Client: Which surface of the target does this nanobody cover?

Consultant: It covers a patch of helices and loops on shikimate kinase from Microbacteriaceae, where hydrophobic side chains lie among charged ones. All structures and outcomes here are computed predictions, with no assay behind them.

Client: The target is: MSASPITEPIVFIGPMASGKSSIGRRVAKQLGVPFVDSDKVFVAEHGVIADYFTSHGEQAFRDREADVVEALLLQSRADLASGQPSVIALGGGAIVSERTRANLADAHIVLVMTTEEAVLGRSNLSSRPLLANDPGAWSRILAERLPLYKQLASATFDTSRLPKDQIANSITAWVEAGCQPDESSTRRNGHDRINA

The starting nanobody is: EVQVVESGGGLVQPGGSLRLSCAASGFTFNPRLDYIAWYRQAPGNQHERVAIITGGGSTNYPDSVKGRFTISRDNAKNTGYLQMNSLKSEDTAVYYCARIVFGLGSPDFYDYWGQGTQVTVSS

Predicted structure:
Amino acid sequence: MSASPITEPIVFIGPMASGKSSIGRRVAKQLGVPFVDSDKVFVAEHGVIADYFTSHGEQAFRDREADVVEALLLQSRADLASGQPSVIALGGGAIVSERTRANLADAHIVLVMTTEEAVLGRSNLSSRPLLANDPGAWSRILAERLPLYKQLASATFDTSRLPKDQIANSITAWVEAGCQPDESSTRRNGHDRINA
Amino acid sequence: EVQVVESGGGLVQPGGSLRLSCAASGFTFNPRLDYIAWYRQAPGNQHERVAIITGGGSTNYPDSVKGRFTISRDNAKNTGYLQMNSLKSEDTAVYYCARIVFGLGSPDFYDYWGQGTQVTVSS
């Protein structure tokens, strides 16, 4: 049984429309491991978020979202020994929960970024009516969340300038090289640490 | 400026009524994706949601105000409303309007809060 280069769960975070789920799925395929989208798990367990939020409120939604993320992290970590840890993509707002940020402390975090211009220039804008009616909303939401994304990120990749396949290849290479924090990360250098 | 602005607060006797307004400024409420909610906060307490209305017009209320408070919206006027009847002293609080935005097919939300309007129920 050969040793896997994956030593902790790999988690994708980033703003809406950055391509984090598409990229994460491609990376999981290249690594030969499963891919899980935490938003889809939430919907399967609790139903549509808007209905859940309406019936139960914002704190209940964030608590159940954090439960889902925690369970996915535990399962992915348990599967490390078999070489089958799931790659996990999180919803754009999952990191708002302090509990979720704490649970992510030891994971390998990939931040997938894009630009407002790229988001507004995509042909699928009709599927994102918020942006059609308020083009500045994407940047405002990102500005609120970006400090949290940067706090968590082990490595950052930008989909606005390169094809998705090339970004996925770069992330896979980064994983196979040991998930070392990149130049933009505030996390400790892996060469010097005893634990994460 | 993209914001929501509350108005209509004031002093009222127990049993009285007030109507609060929530006007969108710098944007238009999306009739399918923008939900409007009202929250209140009394001194020393956490925020309590007292009403929410979906883009489709469905509403939800906690037991503390159900039957007394009615949320509505007029998308043509870009405004939400909270009708408060049979007011009690425990309804005294700062009332905030919140725009709650859900992405299409995305299990995420964003909220934008106004500055609040004071409601005081006192004899």

Consultant: Numbering runs sequentially along each chain, without an antibody scheme. Mutations are always in the binder, and their contact partners in the target. Each round is compared with the parent sequence, the best design so far.

Client: In CDR3, Pro107 rests on the target's Asp39 and Ile49, and Tyr110 on Ile141 and Arg145. Do P107L and Y110N together strengthen or weaken binding?

Consultant: They are predicted to weaken it greatly. No reliable pose emerges, so neither mutation can be singled out.

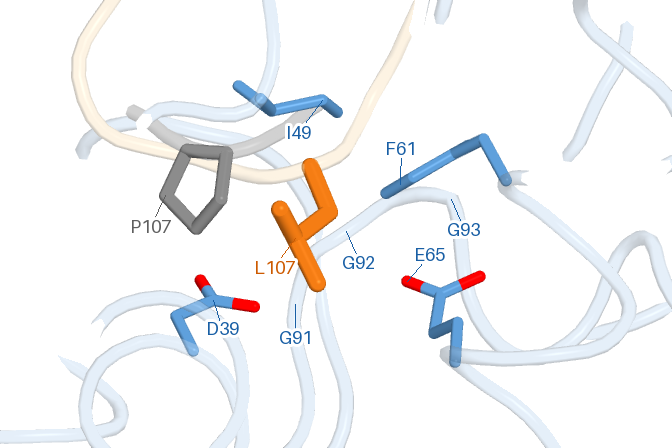
P107L overlaid on the earlier pose near target Asp39 and Ile49, with the old side chain gray, the new orange and target residues blue. Dashes in these pictures mark polar contacts in a single prediction; the discussion ignores those that don't recur across predictions.

Client: Leu33 in CDR1 touches target Pro129, while Gly103 in CDR3 has no steady partner. If L33S and G103E were the only differences, would binding remain the same?

Consultant: No, it is predicted to increase, and both join the parent sequence. Ser33 still touches Pro129, while Glu103 meets Met16 and Arg128 and hydrogen-bonds to the Leu130 backbone. That foothold may explain the gain, though the mutations come together and contacts elsewhere shift too.

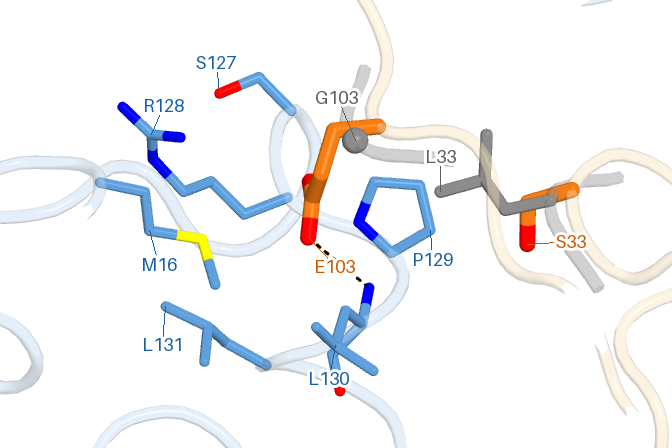
G103E and L33S with target Met16, Arg128, Pro129 and Leu130.

Client: Phe102 in CDR3 lies against Ile49, Ala50 and Phe53. True or false: F102Y strengthens binding.

Consultant: False; predicted binding gets much weaker, with no dependable pose. This hydrophobic patch probably accommodates an added hydroxyl poorly.

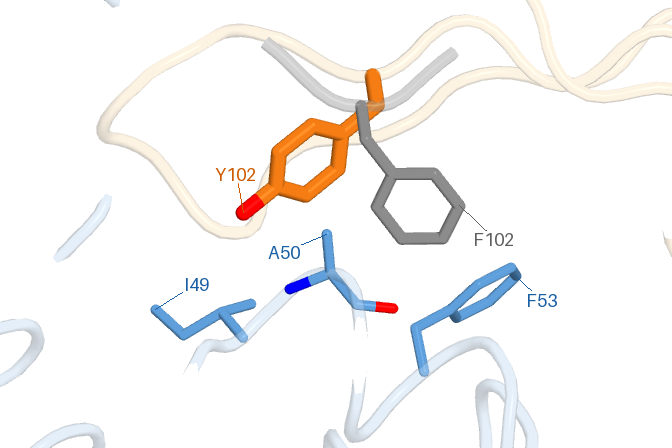
F102Y with target Ile49, Ala50 and Phe53.

Client: Arg99 in CDR3 only grazes Leu130 and Asn133. Should R99M go into affinity maturation?

Consultant: No; it seems to undermine modelled binding severely, leaving the pose uncertain. Those faint contacts don't explain the loss.

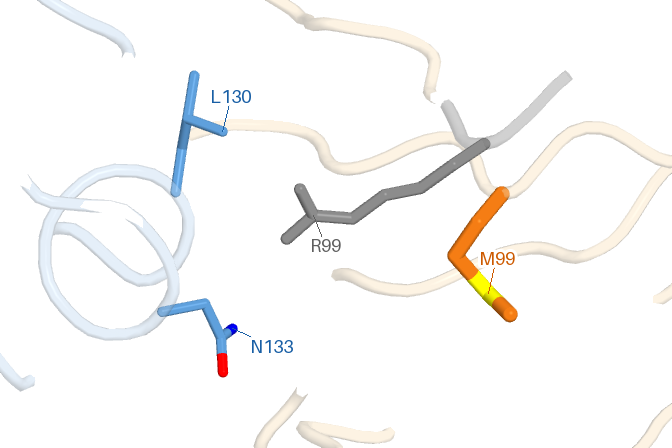
R99M with target Leu130 and Asn133.

Client: Phe109 in CDR3 sits against Phe53, Glu58 and Phe61. Where does F109I land relative to the parent sequence?

Consultant: Below it in predicted binding. Ile109 merely brushes Arg145, suggesting that the ring helps seat this loop.

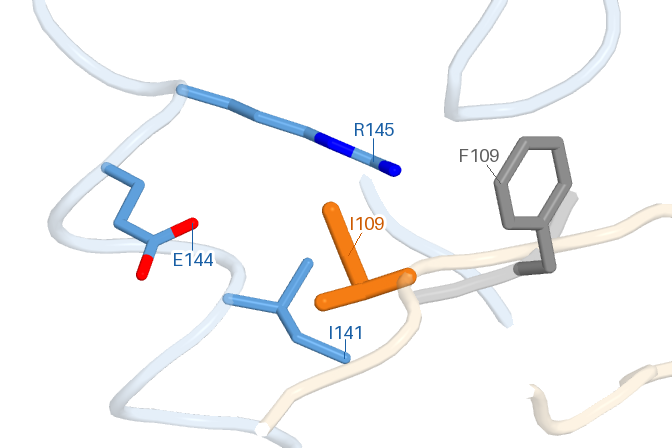
F109I near target Ile141, Glu144 and Arg145, with the old binder overlaid on the new pose.

Client: Pro107 still touches Asp39 and Ile49. Does P107H strengthen or weaken binding?

Consultant: It is predicted to strengthen it, and is carried forward. His107 keeps both partners, adds Phe42 and Phe61, and hydrogen-bonds to Asp39 through its backbone. Binder Glu103 also gains a salt bridge to Arg128. Histidine's longer reach and backbone NH, which proline lacks, plausibly help.

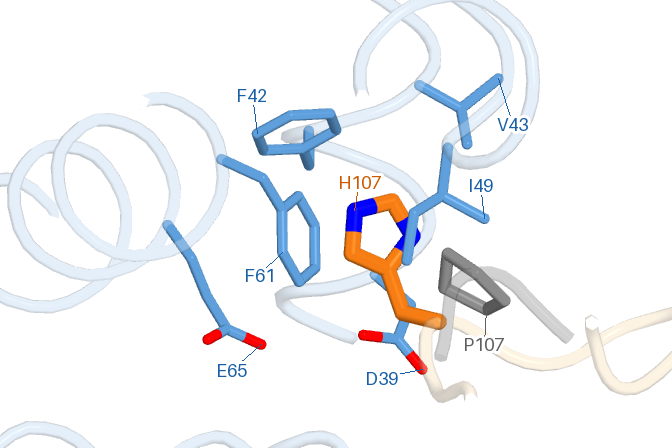
P107H with target Asp39, Phe42, Ile49 and Phe61.

Client: In this new parent sequence, Phe109 retains Phe53, Glu58 and Phe61. With F109I as the only difference, would binding remain the same?

Consultant: No, it is expected to decrease. Ile109 reaches Ile49, Phe53 and Phe61 but loses Glu58, perhaps fitting less well than a flat ring.

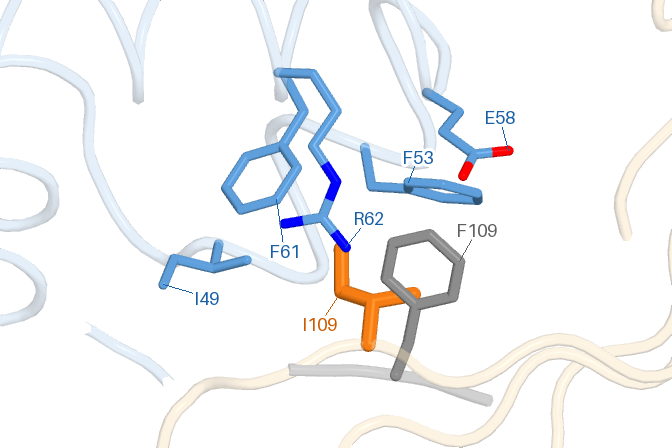
F109I with target Ile49, Phe53, Glu58 and Phe61.

Client: Glu103 touches Met16 and pairs with Arg128, while His107 contacts Asp39, Phe42, Ile49 and Phe61. True or false: E103G with H107A strengthens binding.

Consultant: False; computed binding falls sharply. Gly103 only skims Pro129, and Ala107 loses Phe42 and the hydrogen bond. Losing the salt bridge may matter, but each mutation's share is unknown.

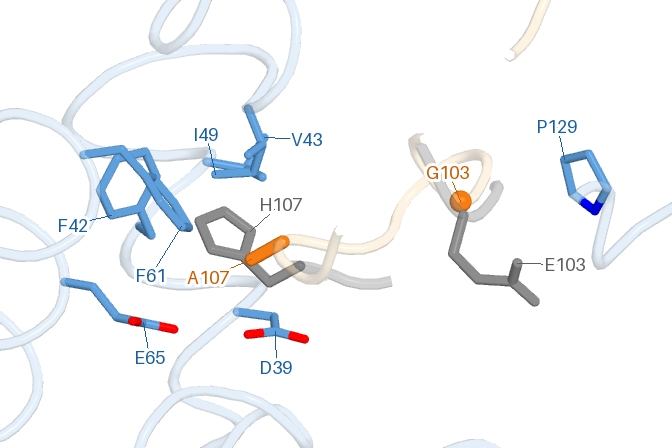
H107A and E103G with target Asp39, Ile49, Phe61 and Pro129.

Client: Leu104 in CDR3 leans on Pro129. Should L104E go into affinity maturation?

Consultant: It's optional; predicted binding seems unaffected, and leucine stays. Glu104 finds no steady partner, so the leucine's contact probably contributes little.

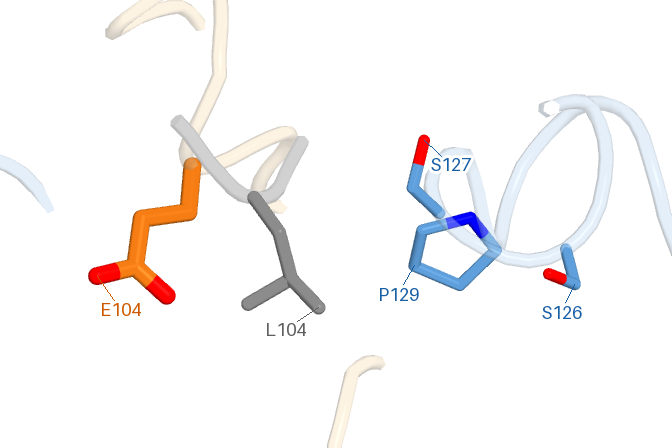
L104E with target Ser126, Ser127 and Pro129.

Client: In CDR3, Ile100 touches Phe53, while Asp108 forms salt bridges with Arg62 and Arg145 and hydrogen-bonds to the Gly93 backbone. Where does I100M with D108S land?

Consultant: Far below the parent sequence in the predictions, without a trustworthy pose. Serine cannot supply the charge those arginines pair with, a likely cause, though I100M may contribute.

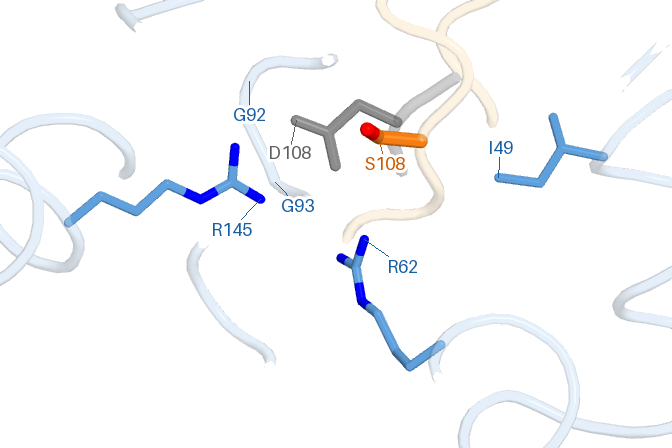
D108S overlaid on the earlier pose near target Arg62, Gly93 and Arg145.

Client: Glu103 lies against Met16 and bridges to Arg128. Does E103Q strengthen or weaken binding?

Consultant: It is predicted to weaken it. Gln103 touches Met16, Arg128 and Leu130 and hydrogen-bonds to the Leu130 backbone, but the salt bridge is gone. The two side chains have similar shapes, which points to the charge as valuable.

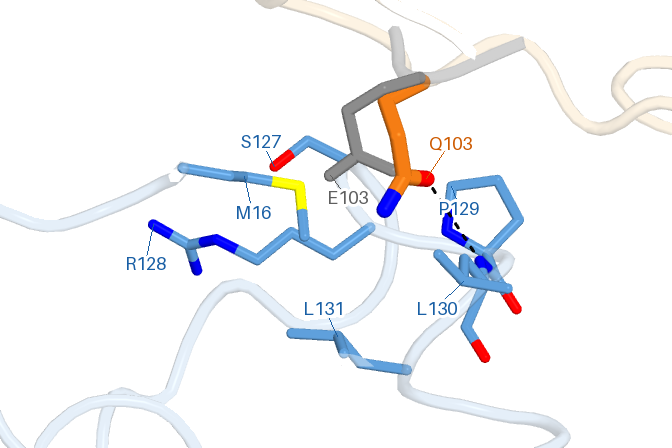
E103Q with target Met16, Arg128 and Leu130.

Client: If F109S alone replaced the ring lying against Phe53, Glu58 and Phe61, would binding remain the same?

Consultant: No, modelled binding drops steeply, and no convincing pose remains. Small, polar serine presumably leaves the target's aromatic patch uncovered.

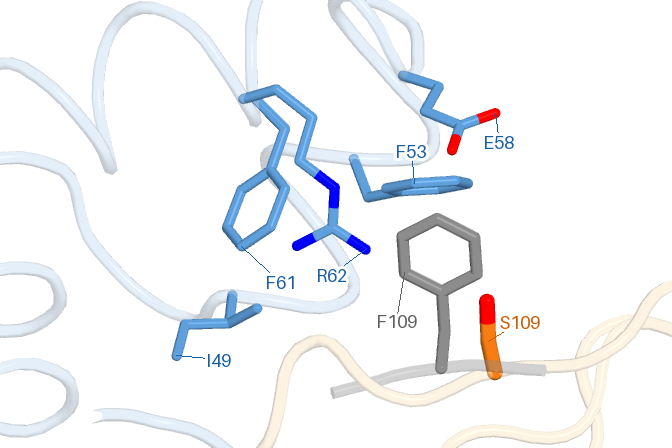
F109S with target Phe53, Glu58 and Phe61.

Client: Asp111 in CDR3 sits near the target's Glu58, also negative. True or false: D111Y strengthens binding.

Consultant: True, predicted binding improves, and the mutation enters the parent sequence. Tyr111 lies against Phe53 and Glu58 and hydrogen-bonds to the latter. It likely replaces repulsion with favorable contact, its ring suiting the phenylalanine and its hydroxyl the carboxylate.

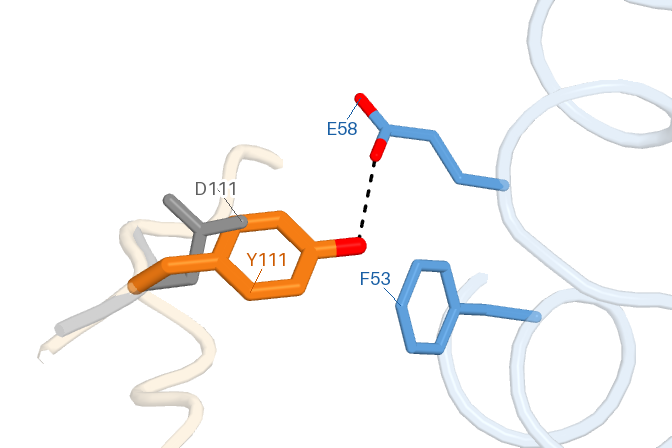
D111Y with target Phe53 and Glu58.

Client: Phe109 now contacts Phe53, Glu58, Phe61 and Arg62. Should F109V go into affinity maturation?

Consultant: It's optional; computed binding is about the same, and phenylalanine stays. Val109 touches only Phe53, so its contacts don't explain the tolerance. Binder Tyr111 may now share the job of covering that patch, but there is no valine variant without it for comparison.

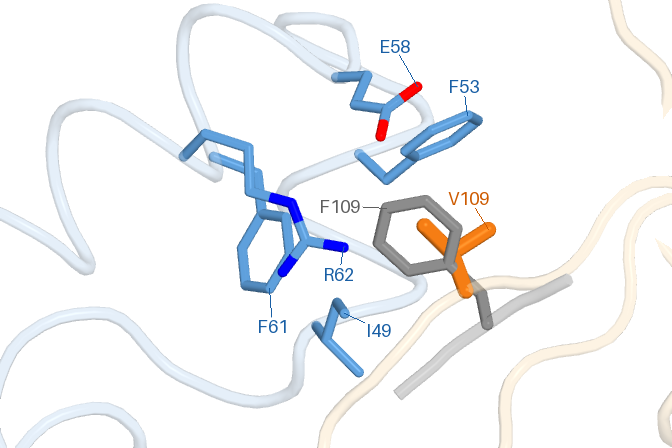
F109V with target Phe53, Glu58, Phe61 and Arg62.

Client: Glu103 engages Met16, Arg128, Pro129 and the Leu130 backbone, and Tyr111 engages Phe53 and Glu58. Where does E103L with Y111Q land?

Consultant: Far below the parent sequence in predicted binding. Leu103 touches Met16 and Leu130 without a salt bridge, and Gln111 keeps the Glu58 hydrogen bond but loses the packing. Either loss, or both, could be responsible.

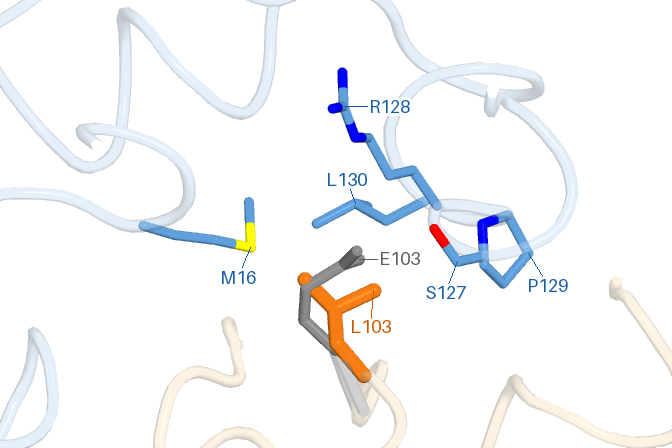
E103L with target Met16, Arg128 and Leu130.

Client: Phe109 has the same partners, while Tyr110 touches Leu130 and Ile141 and hydrogen-bonds to Glu144. Do F109L and Y110K together strengthen or weaken binding?

Consultant: They are predicted to weaken it greatly. Leu109 retains only Phe53, Lys110 keeps Leu130 but sits near positive Arg140, and binder Asp108 loses its bridge to Arg62. Since valine is tolerated at 109, I suspect the lysine, though nothing isolates it.

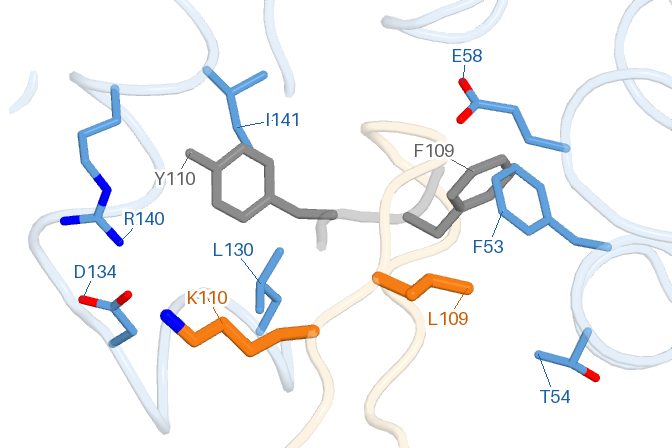
F109L and Y110K with target Phe53, Leu130, Arg140 and Ile141.

Client: Gly105 in CDR3 just brushes Arg128. If G105E were the only difference, would binding remain the same?

Consultant: Yes, it is expected to stay about the same, so the parent sequence stands. Glu105 forms a salt bridge with Arg128, while binder Glu103 loses its hydrogen bond to Leu130. These changes may cancel, or an already paired arginine may offer little more.

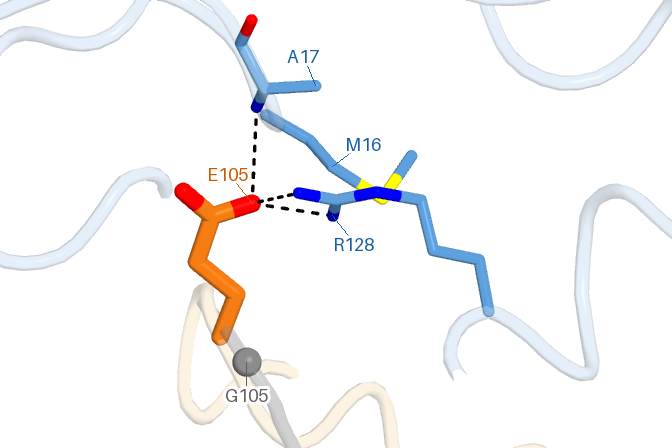
G105E with target Met16, Ala17 and Arg128.

Client: Phe102 rests on Ala50 and Phe53, and Ser106, also in CDR3, on Met16. True or false: F102E with S106G strengthens binding.

Consultant: False; predicted binding gets far weaker. Glu102 hardly reaches Ala50 and Pro129, and Gly106 only grazes Asp39, Gly91 and Gly92. A carboxylate probably suits the hydrophobic patch poorly, consistent with F102Y, though glycine may also loosen the loop.

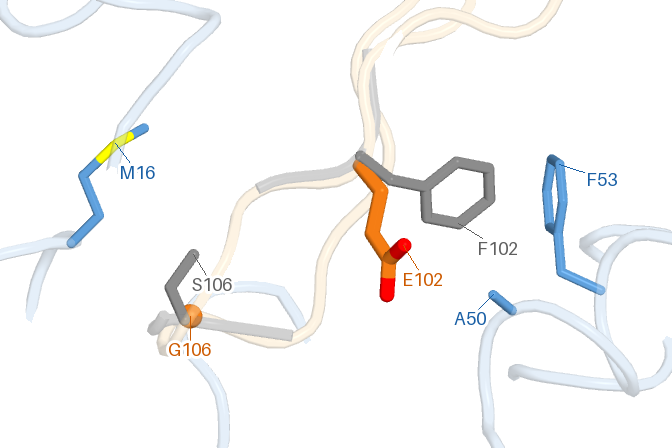
S106G and F102E with target Met16, Ala50 and Phe53.

Client: Which variant ranks highest overall?

Consultant: The one carrying L33S, G103E, P107H and D111Y, with a confidently modelled interface and far better predicted binding than the start. Its sequence is: EVQVVESGGGLVQPGGSLRLSCAASGFTFNPRSDYIAWYRQAPGNQHERVAIITGGGSTNYPDSVKGRFTISRDNAKNTGYLQMNSLKSEDTAVYYCARIVFELGSHDFYYYWGQGTQVTVSS

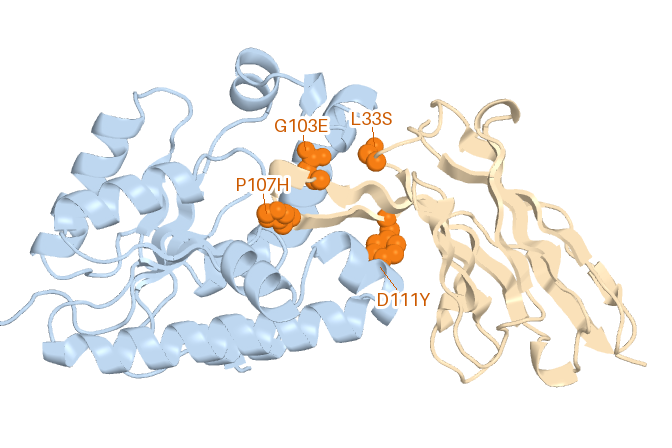
The whole final complex, with the target pale blue, the binder pale orange and side chains that differ from the start as orange spheres.

Client: What does this target want from a binder?

Consultant: The predictions favor an interface carried by CDR3, with acids facing the target's arginines: Glu103 at Arg128, and probably Asp108 between Arg62 and Arg145. They favor rings around target Phe53, supplied by binder Phe102, Phe109 and Tyr111, although valine serves at 109 in the final background. They also favor histidine at 107 against target Asp39 and Ile49, keeping binder Arg99, and probably keeping Tyr110. Positions 104 and 105 accept glutamate without benefit.

They disfavor added polarity at 102, serine or isoleucine at 109, and removing the charge at 103. Like charges near target Glu58 or Arg140 also look best avoided.